The target is a phosphoglycerate mutase family protein from Peronosporaceae.

Target sequence, numbered sequentially: MAPHRQHSSQFQLQLDLINDSENKPRTIAQQLPPLSDGCSRLYLCRHGQTDYNMQRKLQGRGVNMPLNAEGVEQAKYLAKAMKDVPLSAIYSSSLKRAFQTADTVAQLHPKIEVQPFQEVEEMNFGQLEGHSMEMHEDQIHTMFKRWKQGEHNAAWPGGESPIDVVKRGVKKITELVSNTPPKEQVLMVTHGRFNKIVLAQMLHGELTHMTEIDQNNTCVNVIDFDHTTQTYRAMALNNMNHLPGPPSV

Starting nanobody sequence, also numbered sequentially: QVQLQESGGGLVQAGGSLRLSCAASGSILIGMNLGWYRQAPGKEREFVAGITFLGKTNYADSVKGRFTISRDNDTVYLQMNSLKPEDTAVYYCAARAPALGWGIEDVNYWGQGTQVTVSS

The two are predicted to dock like this:
Amino acid sequence: MAPHRQHSSQFQLQLDLINDSENKPRTIAQQLPPLSDGCSRLYLCRHGQTDYNMQRKLQGRGVNMPLNAEGVEQAKYLAKAMKDVPLSAIYSSSLKRAFQTADTVAQLHPKIEVQPFQEVEEMNFGQLEGHSMEMHEDQIHTMFKRWKQGEHNAAWPGGESPIDVVKRGVKKITELVSNTPPKEQVLMVTHGRFNKIVLAQMLHGELTHMTEIDQNNTCVNVIDFDHTTQTYRAMALNNMNHLPGPPSV
Amino acid sequence: QVQLQESGGGLVQAGGSLRLSCAASGSILIGMNLGWYRQAPGKEREFVAGITFLGKTNYADSVKGRFTISRDNDTVYLQMNSLKPEDTAVYYCAARAPALGWGIEDVNYWGQGTQVTVSS
């Protein structure tokens, strides 16, 4: 039944119009100040959901899962949010889940083809790739403890350490952003652990707090680069306003 | 765990030159801005020179034209020419995230310092 005062179609129609406009989340682009002179803007995103995300399986460099149905929908919401941003380039990890997310955005930017890079692929979890987190709970806890204590060279057996990710990922992001002309904006779709590591290094200069940087599927981090001072500034972290409900895992 | 280690300090006559270097151990400085600061006896620590992760340099007015900062991977250098007695200080290597400023409160890692003494 319509609200207690709603006895006519006029009142119900007014409620429908209000609810429709009030239920539409504001995009990250609508919330940001204009890009400052001398700055470039990077939209650093995490890929949409895969079945391994739902199943809590370790999904690193050695796993090439596609987006699941929820992930495809998340990518469409991200694309809608980025539709009116004047992107000059779209980059991604070369892993399927990241490329599919980036390609969904690119379909609303018809002059841009996604440029994939291996250097921005997810951390390699080595022997743990594809296994449930519950299967290796003690080993994972021990590794995160070592990282929190400053042992950032500690790597998964057959895999990578946080420092390995910094060496390839921060270098590549720095190259791409520094070569982005002032006033231009670019998007890059990468991974959860990757983003935590590179954001910690770029914004804080150390990795012990990287786990404090949440990275939900299709989240948007907005980083401005000032070409004059050659400094980064975080304008948003883990923004999910493009999604209609609570963030997925 | 990160340790910055300076070398190259010493005693030199006015007008002379010294080259300081600083190497990191235990961590990686990729994507960080590097700099040199100094502290004379009884004075506050002050910025001397900085170099961004992309190689852009900045200098305090008091050393501009005489000092040159450079970097090579995880090593940062300070070439100090035309040294003056006023340059006498402990020189500190520093590393900071590019999202932070050049103030001393923004430095993530400090070196132990190396003494530079310029005699008249």
């Amino acid at each position: 039944m319509a609200p207690h005062r709603q006895h006519s179609s006029q009142f119900q129609l007014q409620l429908d119009l209000i609810n429709d406009s009030e239920n539409k989340p504001r995009t990250i682009a609508q919330q940001l100040p204009p890009l400052s002179d001398g700055c470039s803007r990077l939209y650093l995103c995490r890929h949409g959901q895969t079945d391994y995300n739902m199943q809590r399986k370790l999904q690193g460099r050695g796993v090439n899962m596609p987006l699941n149905a929820e992930g495809v929908e998340q990518a469409k919401y991200l694309a809608k949010a980025m539709k009116d941003v004047p992107l000059s380039a779209i980059y991604s990890s070369s892993l399927k889940r990241a490329f599919q997310t980036a390609d969904t955005v690119a379909q609303l930017h018809p002059k841009i083809e996604v440029q994939p890079f291996q250097e921005v692929e997810e951390m390699n979890f080595g022997q743990l790739e594809g296994h449930s987190m519950e299967m290796h709970e003690d080993q994972i806890h021990t590794m995160f403890k070592r990282w929190k204590q400053g042992e950032h060279n500690a790597a998964w057996p057959g895999g990578e350490s946080p420092i390995d990710v910094v060496k390839r990922g921060v270098k590549k992001i720095t190259e791409l952003v520094s070569n982005t002309p002032p006033k231009e904006q670019v998007l890059m779709v990468t991974h959860g652990r990757f983003n935590k590591i590179v954001l910690a290094q770029m914004l804080h200069g150390e990795l012990t707090h990287m786990t404090e940087i949440d990275q939900n599927n299709t989240c948007v981090n907005v980083i401005d680069f000032d070409h004059t001072t050659q400094t980064y500034r975080a304008m948003a972290l883990n923004n999910m306003n493009h999604l209609p409900g609570p963030p997925s895992v | 765990q990160v340790q910055l280690q300076e070398s190259g300090g010493g005693l030199v006559q006015a007008g002379g030159s010294l080259r300081l270097s600083c190497a990191a151990s235990g961590s990686i400085l990729i994507g960080m801005n590097l700099g040199w600061y100094r502290q004379a006896p009884g004075k506050e620590r002050e910025f001397v020179a900085g170099i961004t992760f992309l190689g852009k340099t900045n200098y305090a007015d008091s050393v501009k034209g005489r000092f040159t900062i450079s970097r090579d991977n995880d090593t940062v250098y300070l070439q100090m020419n035309s040294l003056k007695p006023e340059d006498t200080a402990v020189y500190y290597c520093a590393a900071r995230a590019p999202a932070l400023g050049w103030g001393i409160e923004d430095v993530n890692y400090w070196g132990q310092g190396t003494q530079v003494t310029v005699s008249s």

Every structure and every binding outcome described here is computed; nothing has been measured.

## Candidate 1: I30Q + T52N + P98N

With I30Q + T52N + P98N in place, the binder appears, by prediction, to underperform the starting design by a wide margin. In that design, binder Ile30 (CDR1) packs against target Lys167 and Val170, and its backbone hydrogen-bonds to Gln201. Thr52 (CDR2) hydrogen-bonds to Gln230, while Pro98 (CDR3) packs on Met202 and Tyr232 and pairs with Tyr232 backbone to backbone. The model cannot place the variant reliably, so its new contacts are unknown. Two of the mutations put polar side chains where nonpolar ones had packed, a plausible cause, though the three cannot be separated. The starting design stays the best so far.

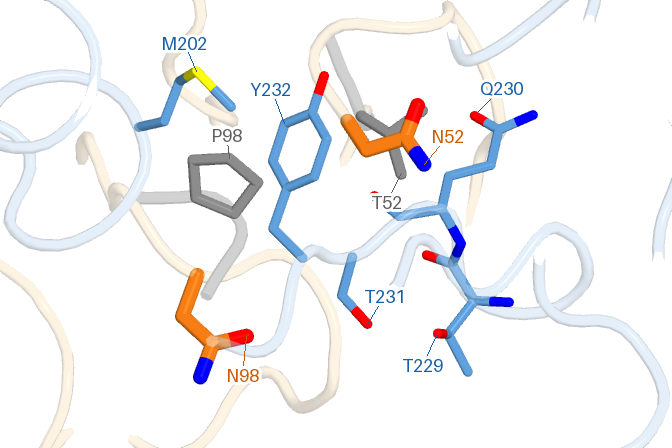
P98N and T52N laid onto the earlier design's pose, with the old side chains gray, the new ones orange and target residues Met202, Thr229, Gln230, Thr231 and Tyr232 blue. The close-ups each come from a single predicted structure, whose polar contacts are dashed; the text goes by what most predictions agree on, which may be fewer bonds.

## Candidate 2: L54D + P98G + A99V

Carrying L54D + P98G + A99V, the binder is predicted to bind much worse than the best design so far. Binder Leu54 (CDR2) had packed on target Ser178, Phe225 and Gln230, Pro98 on Met202 and Tyr232, and Ala99 (CDR3) on Leu203. No dependable binding pose emerges for the variant. Aspartate brings a negative charge to a site of nonpolar packing, and glycine has no side chain to pack with; either could contribute, but the trial does not say which matters. The starting design is kept.

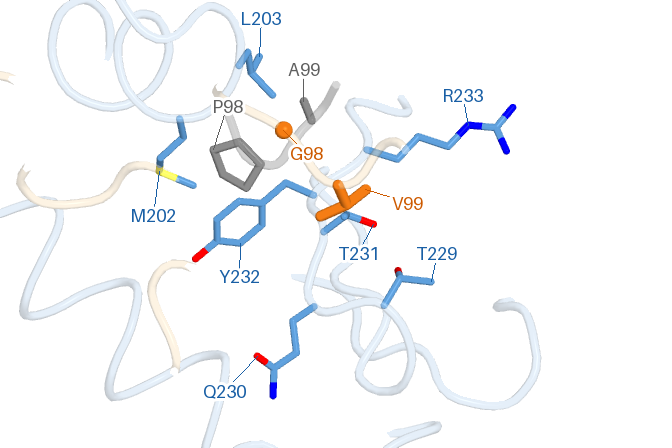
P98G and A99V laid onto the earlier design's pose, near target residues Met202, Leu203, Thr229, Gln230, Thr231, Tyr232 and Arg233.

## Candidate 3: P98L

In comparison to the best design so far, the binder carrying P98L shows a large predicted gain in affinity for the target. Leu98 still packs on target Met202 and Tyr232, and it now pairs backbone to backbone with both, where Pro98 paired only with Tyr232. Neighboring Ala99 gains a backbone pairing with Met202. In CDR2, binder Phe53 trades Phe225 and Tyr232 for Val170 and Lys171, and Leu54 gives up Ser178. A likely reason is that leucine's larger nonpolar side chain suits this surface while the loop pairs more fully with the strand. P98L is carried forward.

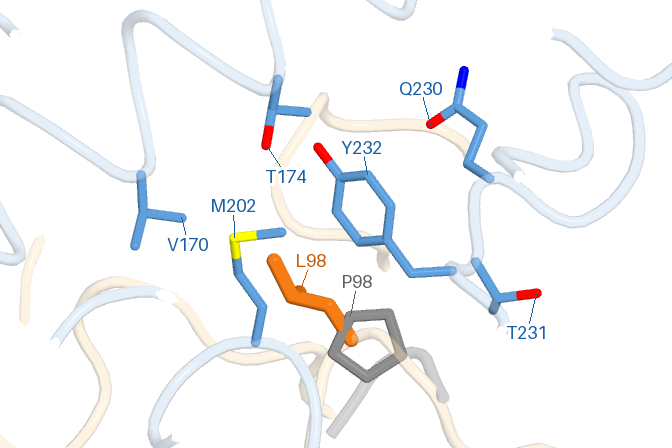
P98L, with target residues Val170, Thr174, Met202, Gln230, Thr231 and Tyr232.

## Candidate 4: I30V + M32Y + L98P

For binding to the target, I30V + M32Y + L98P is predicted to be strongly unfavorable. The third mutation restores the original proline at position 98, where Leu98 pairs with and packs on target Met202 and Tyr232. Binder Ile30 had packed on Lys167 and hydrogen-bonded through its backbone to Gln201; Met32 (CDR1) had packed on Gly205. The modelled complex is too uncertain to show what replaces these contacts. Giving up leucine probably hurts, given the effect of P98L alone, but the shares of I30V and M32Y remain open. The design with Leu98 stays the best so far.

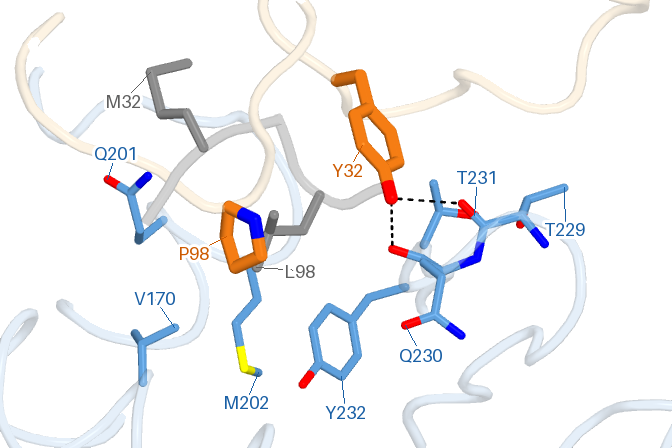
L98P and M32Y, with target residues Val170, Gln201, Met202, Thr229, Gln230, Thr231 and Tyr232.

## Candidate 5: N33M

In the N33M variant, recognition of the target is predicted to be far poorer than in the best design so far. Binder Asn33 (CDR1) makes only slight contact with target Gln230 and Thr231, and the methionine version has no reliable pose. Methionine is longer and nonpolar, which may fit poorly beside these polar residues. Even so, such light contacts do not account for so large a loss. Asn33 is retained.

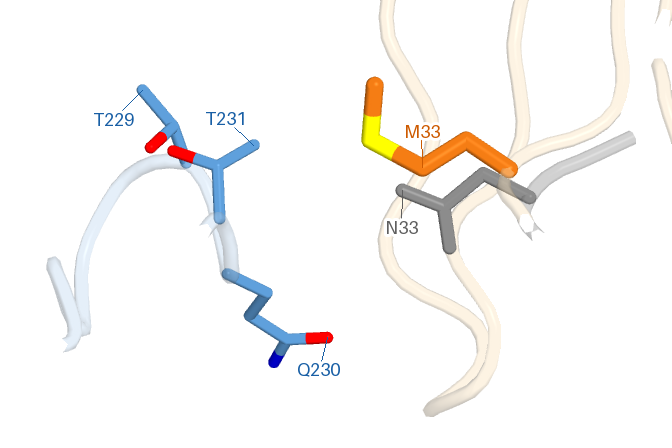
N33M, with target residues Thr229, Gln230 and Thr231.

## Candidate 6: A97W

With A97W in place, the binder appears, in the computed ranking, to underperform the best design so far by a wide margin. Binder Ala97 (CDR3) packs its small side chain on target His204. With tryptophan there, the model no longer settles on a believable complex. Because this is a single mutation, the loss belongs to it, and the likeliest reason is size: tryptophan is far bulkier than alanine. Ala97 stays.

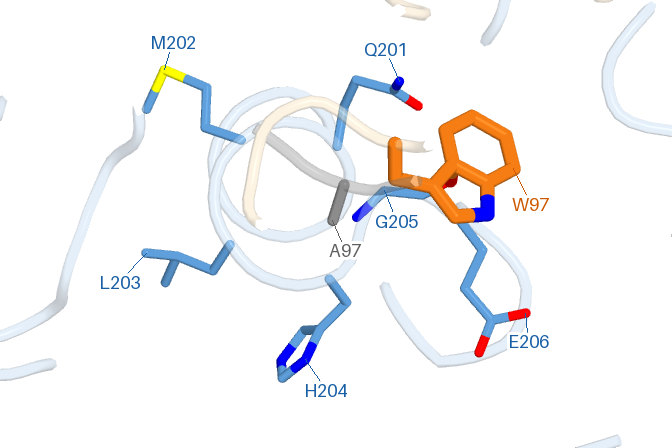
A97W, with target residues Gln201, Met202, Leu203, His204, Gly205 and Glu206.

## Candidate 7: A97P + A99R + L100Y

Carrying A97P + A99R + L100Y, the binder is predicted to bind much worse than the best design so far. Binder Ala97 packs on target His204. Ala99 pairs with Met202 backbone to backbone and packs on Leu203 and Tyr232, while Leu100 (CDR3) only grazes Thr231. None of the replacements can be located with confidence. Arginine is large and charged where a small nonpolar residue had packed, a reasonable suspect, but the three mutations arrive together. The best design so far is unchanged.

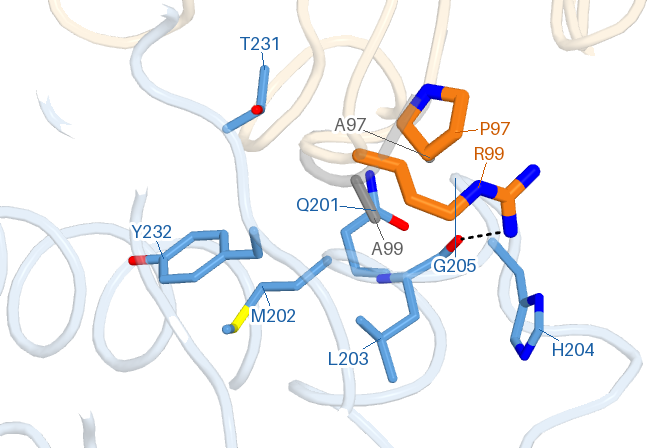
A99R and A97P, with target residues Gln201, Met202, Leu203, His204, Gly205, Thr231 and Tyr232.

## Candidate 8: A97E + N108Y + Y109S

In comparison to the best design so far, the binder carrying A97E + N108Y + Y109S shows a large predicted loss of affinity for the target. Besides the packing of Ala97 on target His204, two side-chain hydrogen bonds are at stake: binder Asn108 to the backbone of His204, and Tyr109 to the backbone of Gly205 (both CDR3 residues). The variant's pose is unresolved. Large changes of size at 108 and 109 may disturb those bonds, but A97E could be equally responsible. All three original residues remain.

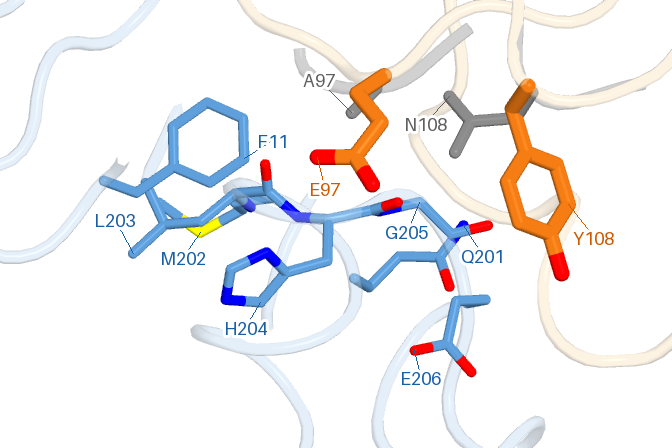
A97E and N108Y laid onto the earlier design's pose, near target residues Phe11, Gln201, Met202, Leu203, His204, Gly205 and Glu206.

## Candidate 9: I30T + L98F + Y109F

For binding to the target, I30T + L98F + Y109F is predicted to be strongly unfavorable. Binder Ile30 packs on target Lys167, Leu98 packs on and pairs with Met202 and Tyr232, and the Tyr109 side chain hydrogen-bonds to the backbone of Gly205. The variant gives no trustworthy set of contacts. Phenylalanine lacks tyrosine's hydroxyl, so position 109 can no longer make its side-chain hydrogen bond; how much of the loss this explains is unknown. The mutations are dropped.

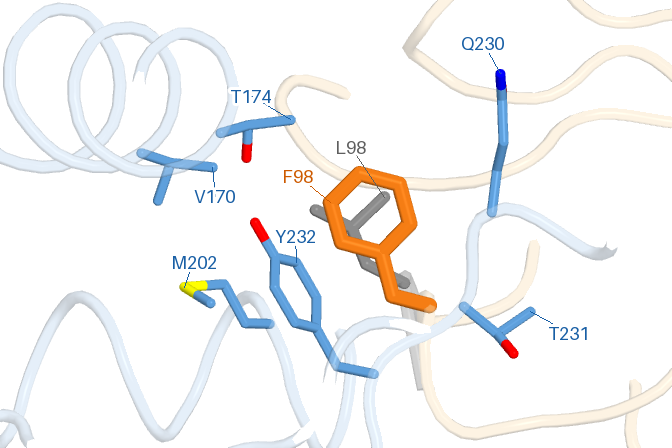
L98F, with target residues Val170, Thr174, Met202, Gln230, Thr231 and Tyr232.

## Candidate 10: S27V + A97L

In the S27V + A97L variant, recognition of the target is predicted to be far poorer than in the best design so far. Binder Ser27 (CDR1) lies lightly against target Ile163 and Lys167, whereas Ala97 packs on His204. The model again fails to fix the binder's position. Leucine is bulkier than alanine, so crowding at 97 is a fair inference, though S27V has not been tested apart from it. Ser27 and Ala97 are kept.

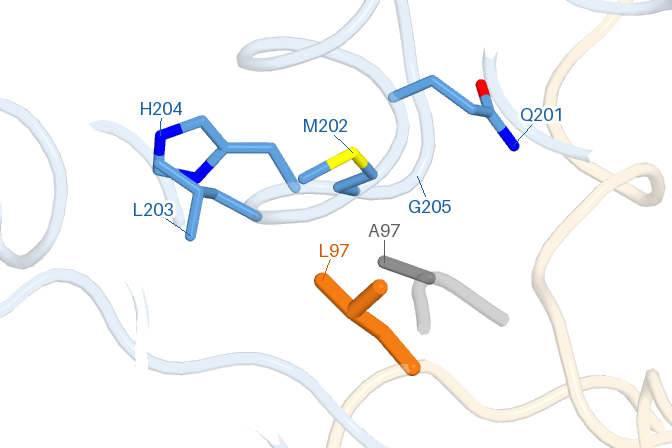
A97L, with target residues Gln201, Met202, Leu203, His204 and Gly205.

## Candidate 11: T52L

With T52L in place, the binder appears, by prediction, to underperform the best design so far. Here the pose survives, so the contacts can be compared. Binder Thr52 both hydrogen-bonds to and packs on target Gln230; Leu52 keeps the packing but loses the hydrogen bond, and neighboring Leu54 no longer packs on Gln230. The probable reason is polarity: leucine's side chain cannot hydrogen-bond to the glutamine. Thr52 remains.

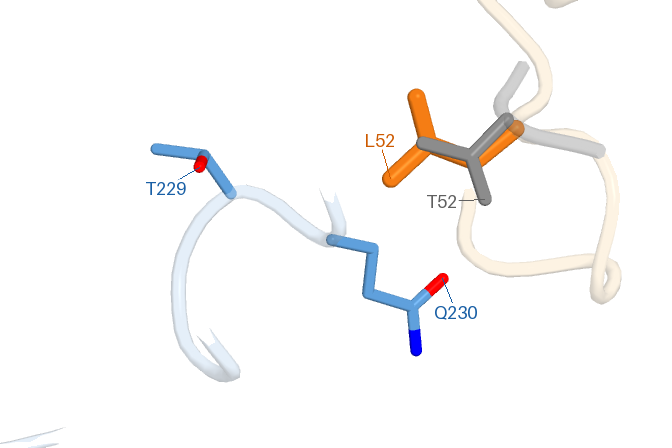
T52L, with target residues Thr229 and Gln230.

## Candidate 12: T52N

Carrying T52N, the binder is predicted to bind much worse than the best design so far. Binder Thr52 again starts with its hydrogen bond to, and packing on, target Gln230, but no firm pose is found for Asn52. Asparagine is polar and able to hydrogen-bond, so polarity alone seems not to be enough here; threonine's particular size and shape may matter too. Thr52 is retained.

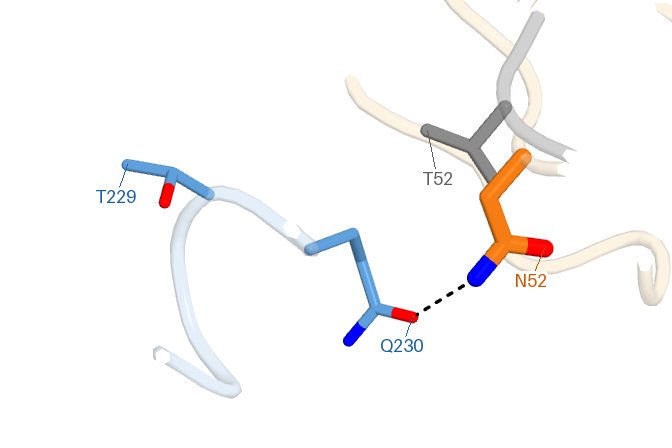
T52N, with target residues Thr229 and Gln230.

## Candidate 13: S27Q + A97H + L100Y

In comparison to the best design so far, the binder carrying S27Q + A97H + L100Y shows a large predicted loss of affinity for the target. Binder Ser27 and Leu100 make only light contacts, with target Ile163 and Lys167 and with Thr231 respectively, while Ala97 packs on His204. Where the new side chains would sit is unclear. All three are larger than the residues they replace, so crowding is possible, but no single one can be blamed. The best design so far stands.

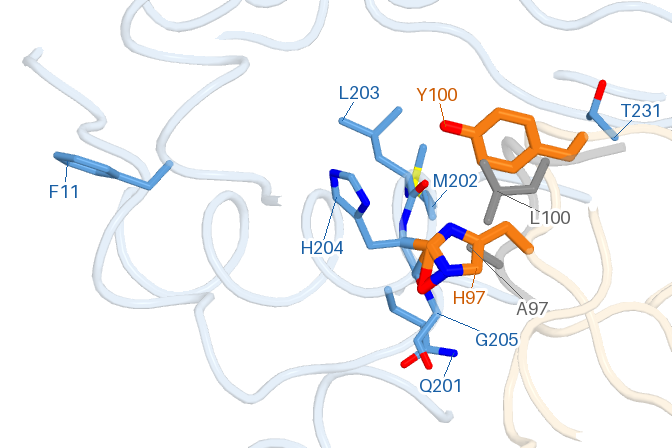
A97H and L100Y, with target residues Phe11, Gln201, Met202, Leu203, His204, Gly205 and Thr231.

## Candidate 14: M32Y + F53L + A99S

For binding to the target, M32Y + F53L + A99S is predicted to be favorable. Binder Tyr32 keeps the packing on target Gly205 and adds a side-chain hydrogen bond to its backbone. Ser99 keeps its backbone pairing with Met202 and its packing on Leu203, gains a side-chain hydrogen bond to Leu203's backbone, and loses Tyr232. Leu53 packs only on Thr174, without Phe53's contacts to Val170 and Lys171. Nearby, Ile28 gains Lys167, and the backbone hydrogen bond to Gln201 passes from Ile30 to Gly31. The new polar groups at 32 and 99 plausibly help, though the mutations are not separated. All three are carried forward.

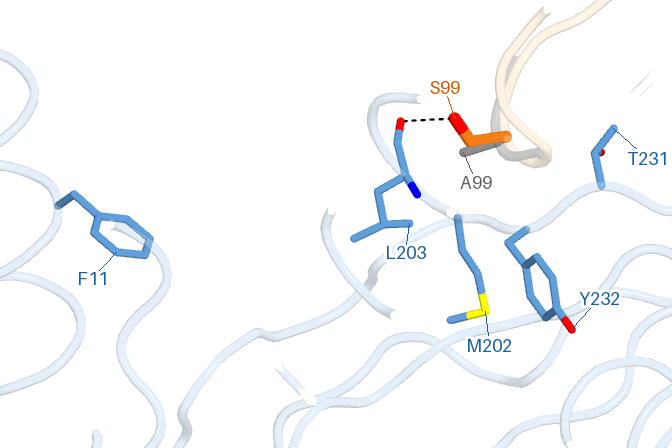
A99S, with target residues Phe11, Met202, Leu203, Thr231 and Tyr232.

## Candidate 15: R96T + E105G

In the R96T + E105G variant, recognition of the target is predicted to be improved over the best design so far. Binder Arg96 (CDR3) had touched target Thr231 only lightly, and Thr96 holds no lasting contact. Position 105, also in CDR3, has none before or after. The contacts therefore do not explain the gain; an indirect effect on the loop is possible but not shown. Both mutations are carried forward.

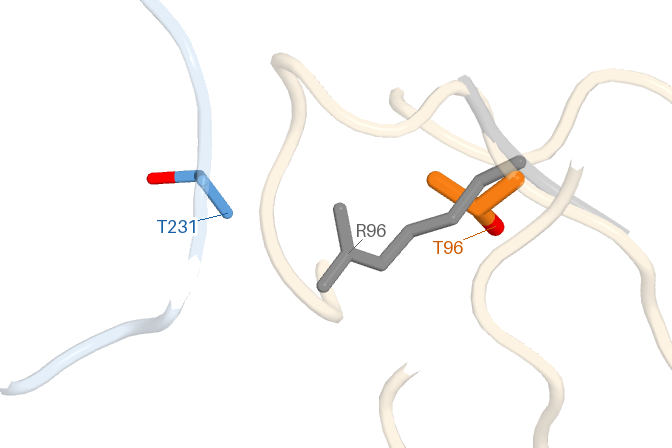
R96T, with target residue Thr231.

## Candidate 16: Y32G + T52K + A97G

With Y32G + T52K + A97G in place, the binder appears, in the computed ranking, to underperform the best design so far by a wide margin. Binder Tyr32 had packed on target Gly205 and hydrogen-bonded to its backbone, Thr52 had bonded to and packed on Gln230, and Ala97 had packed on His204. The model offers no secure replacement for these contacts. Glycine has no side chain to supply what Tyr32 did, a likely part of the loss, but the contributions stay mixed. The mutations are not kept.

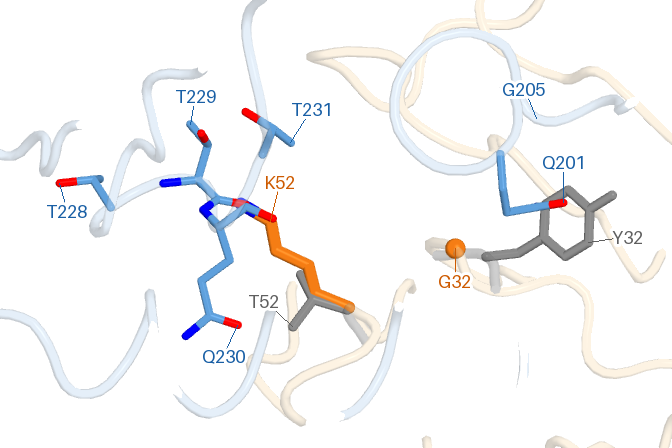
T52K and Y32G laid onto the earlier design's pose, near target residues Gln201, Gly205, Thr228, Thr229, Gln230 and Thr231.

## The overall best design

The best design overall is the one reached with candidate 15. It carries M32Y, F53L, R96T, P98L, A99S and E105G, and is predicted to bind far better than the starting nanobody.

Final nanobody sequence: QVQLQESGGGLVQAGGSLRLSCAASGSILIGYNLGWYRQAPGKEREFVAGITLLGKTNYADSVKGRFTISRDNDTVYLQMNSLKPEDTAVYYCAATALSLGWGIGDVNYWGQGTQVTVSS

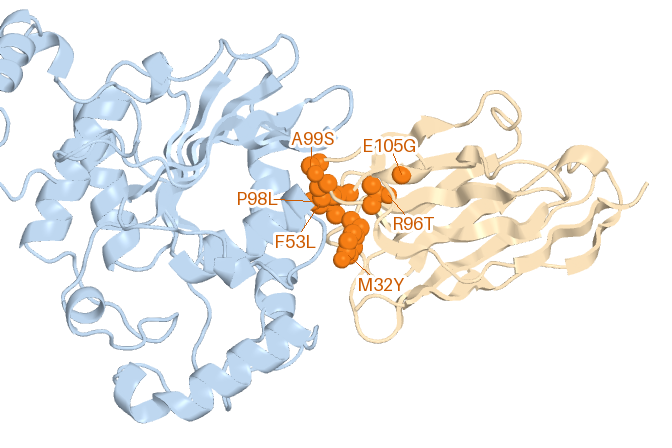
The whole final complex, with the target pale blue, the binder pale orange and the side chains that differ from the start shown as orange spheres.

## What this target wants from a binder

The predictions favor a CDR3 that lies along target residues Met202 to His204 and Tyr232. Position 98 carries much of this, and it wants leucine: P98L gained strongly alone, while asparagine, glycine, phenylalanine and a return to proline all lost in combinations. Position 97 wants to stay alanine. Tryptophan failed there alone, and proline, glutamate, leucine, histidine and glycine failed in company. Serine at 99 and tyrosine at 32 add hydrogen bonds to the target's backbone, but they arrived together with F53L, so their separate worth is unproven. Asn108 also bonds to the target's backbone, and its one replacement lost alongside others.

In CDR2, position 52 wants threonine, which both bonds to and packs on Gln230; leucine and asparagine each lost alone. Leu54 offers nonpolar packing nearby, where an aspartate lost in company. In CDR1, Ile30 packs on Lys167 and Lys171, and every replacement tried there lost, always with other mutations. Asn33 is best left alone, although its contacts do not show why.

The predictions therefore advise against bulk at 97, against losing leucine at 98, and against altering Thr52. R96T + E105G is a reminder that a predicted gain can come without any new contact to explain it.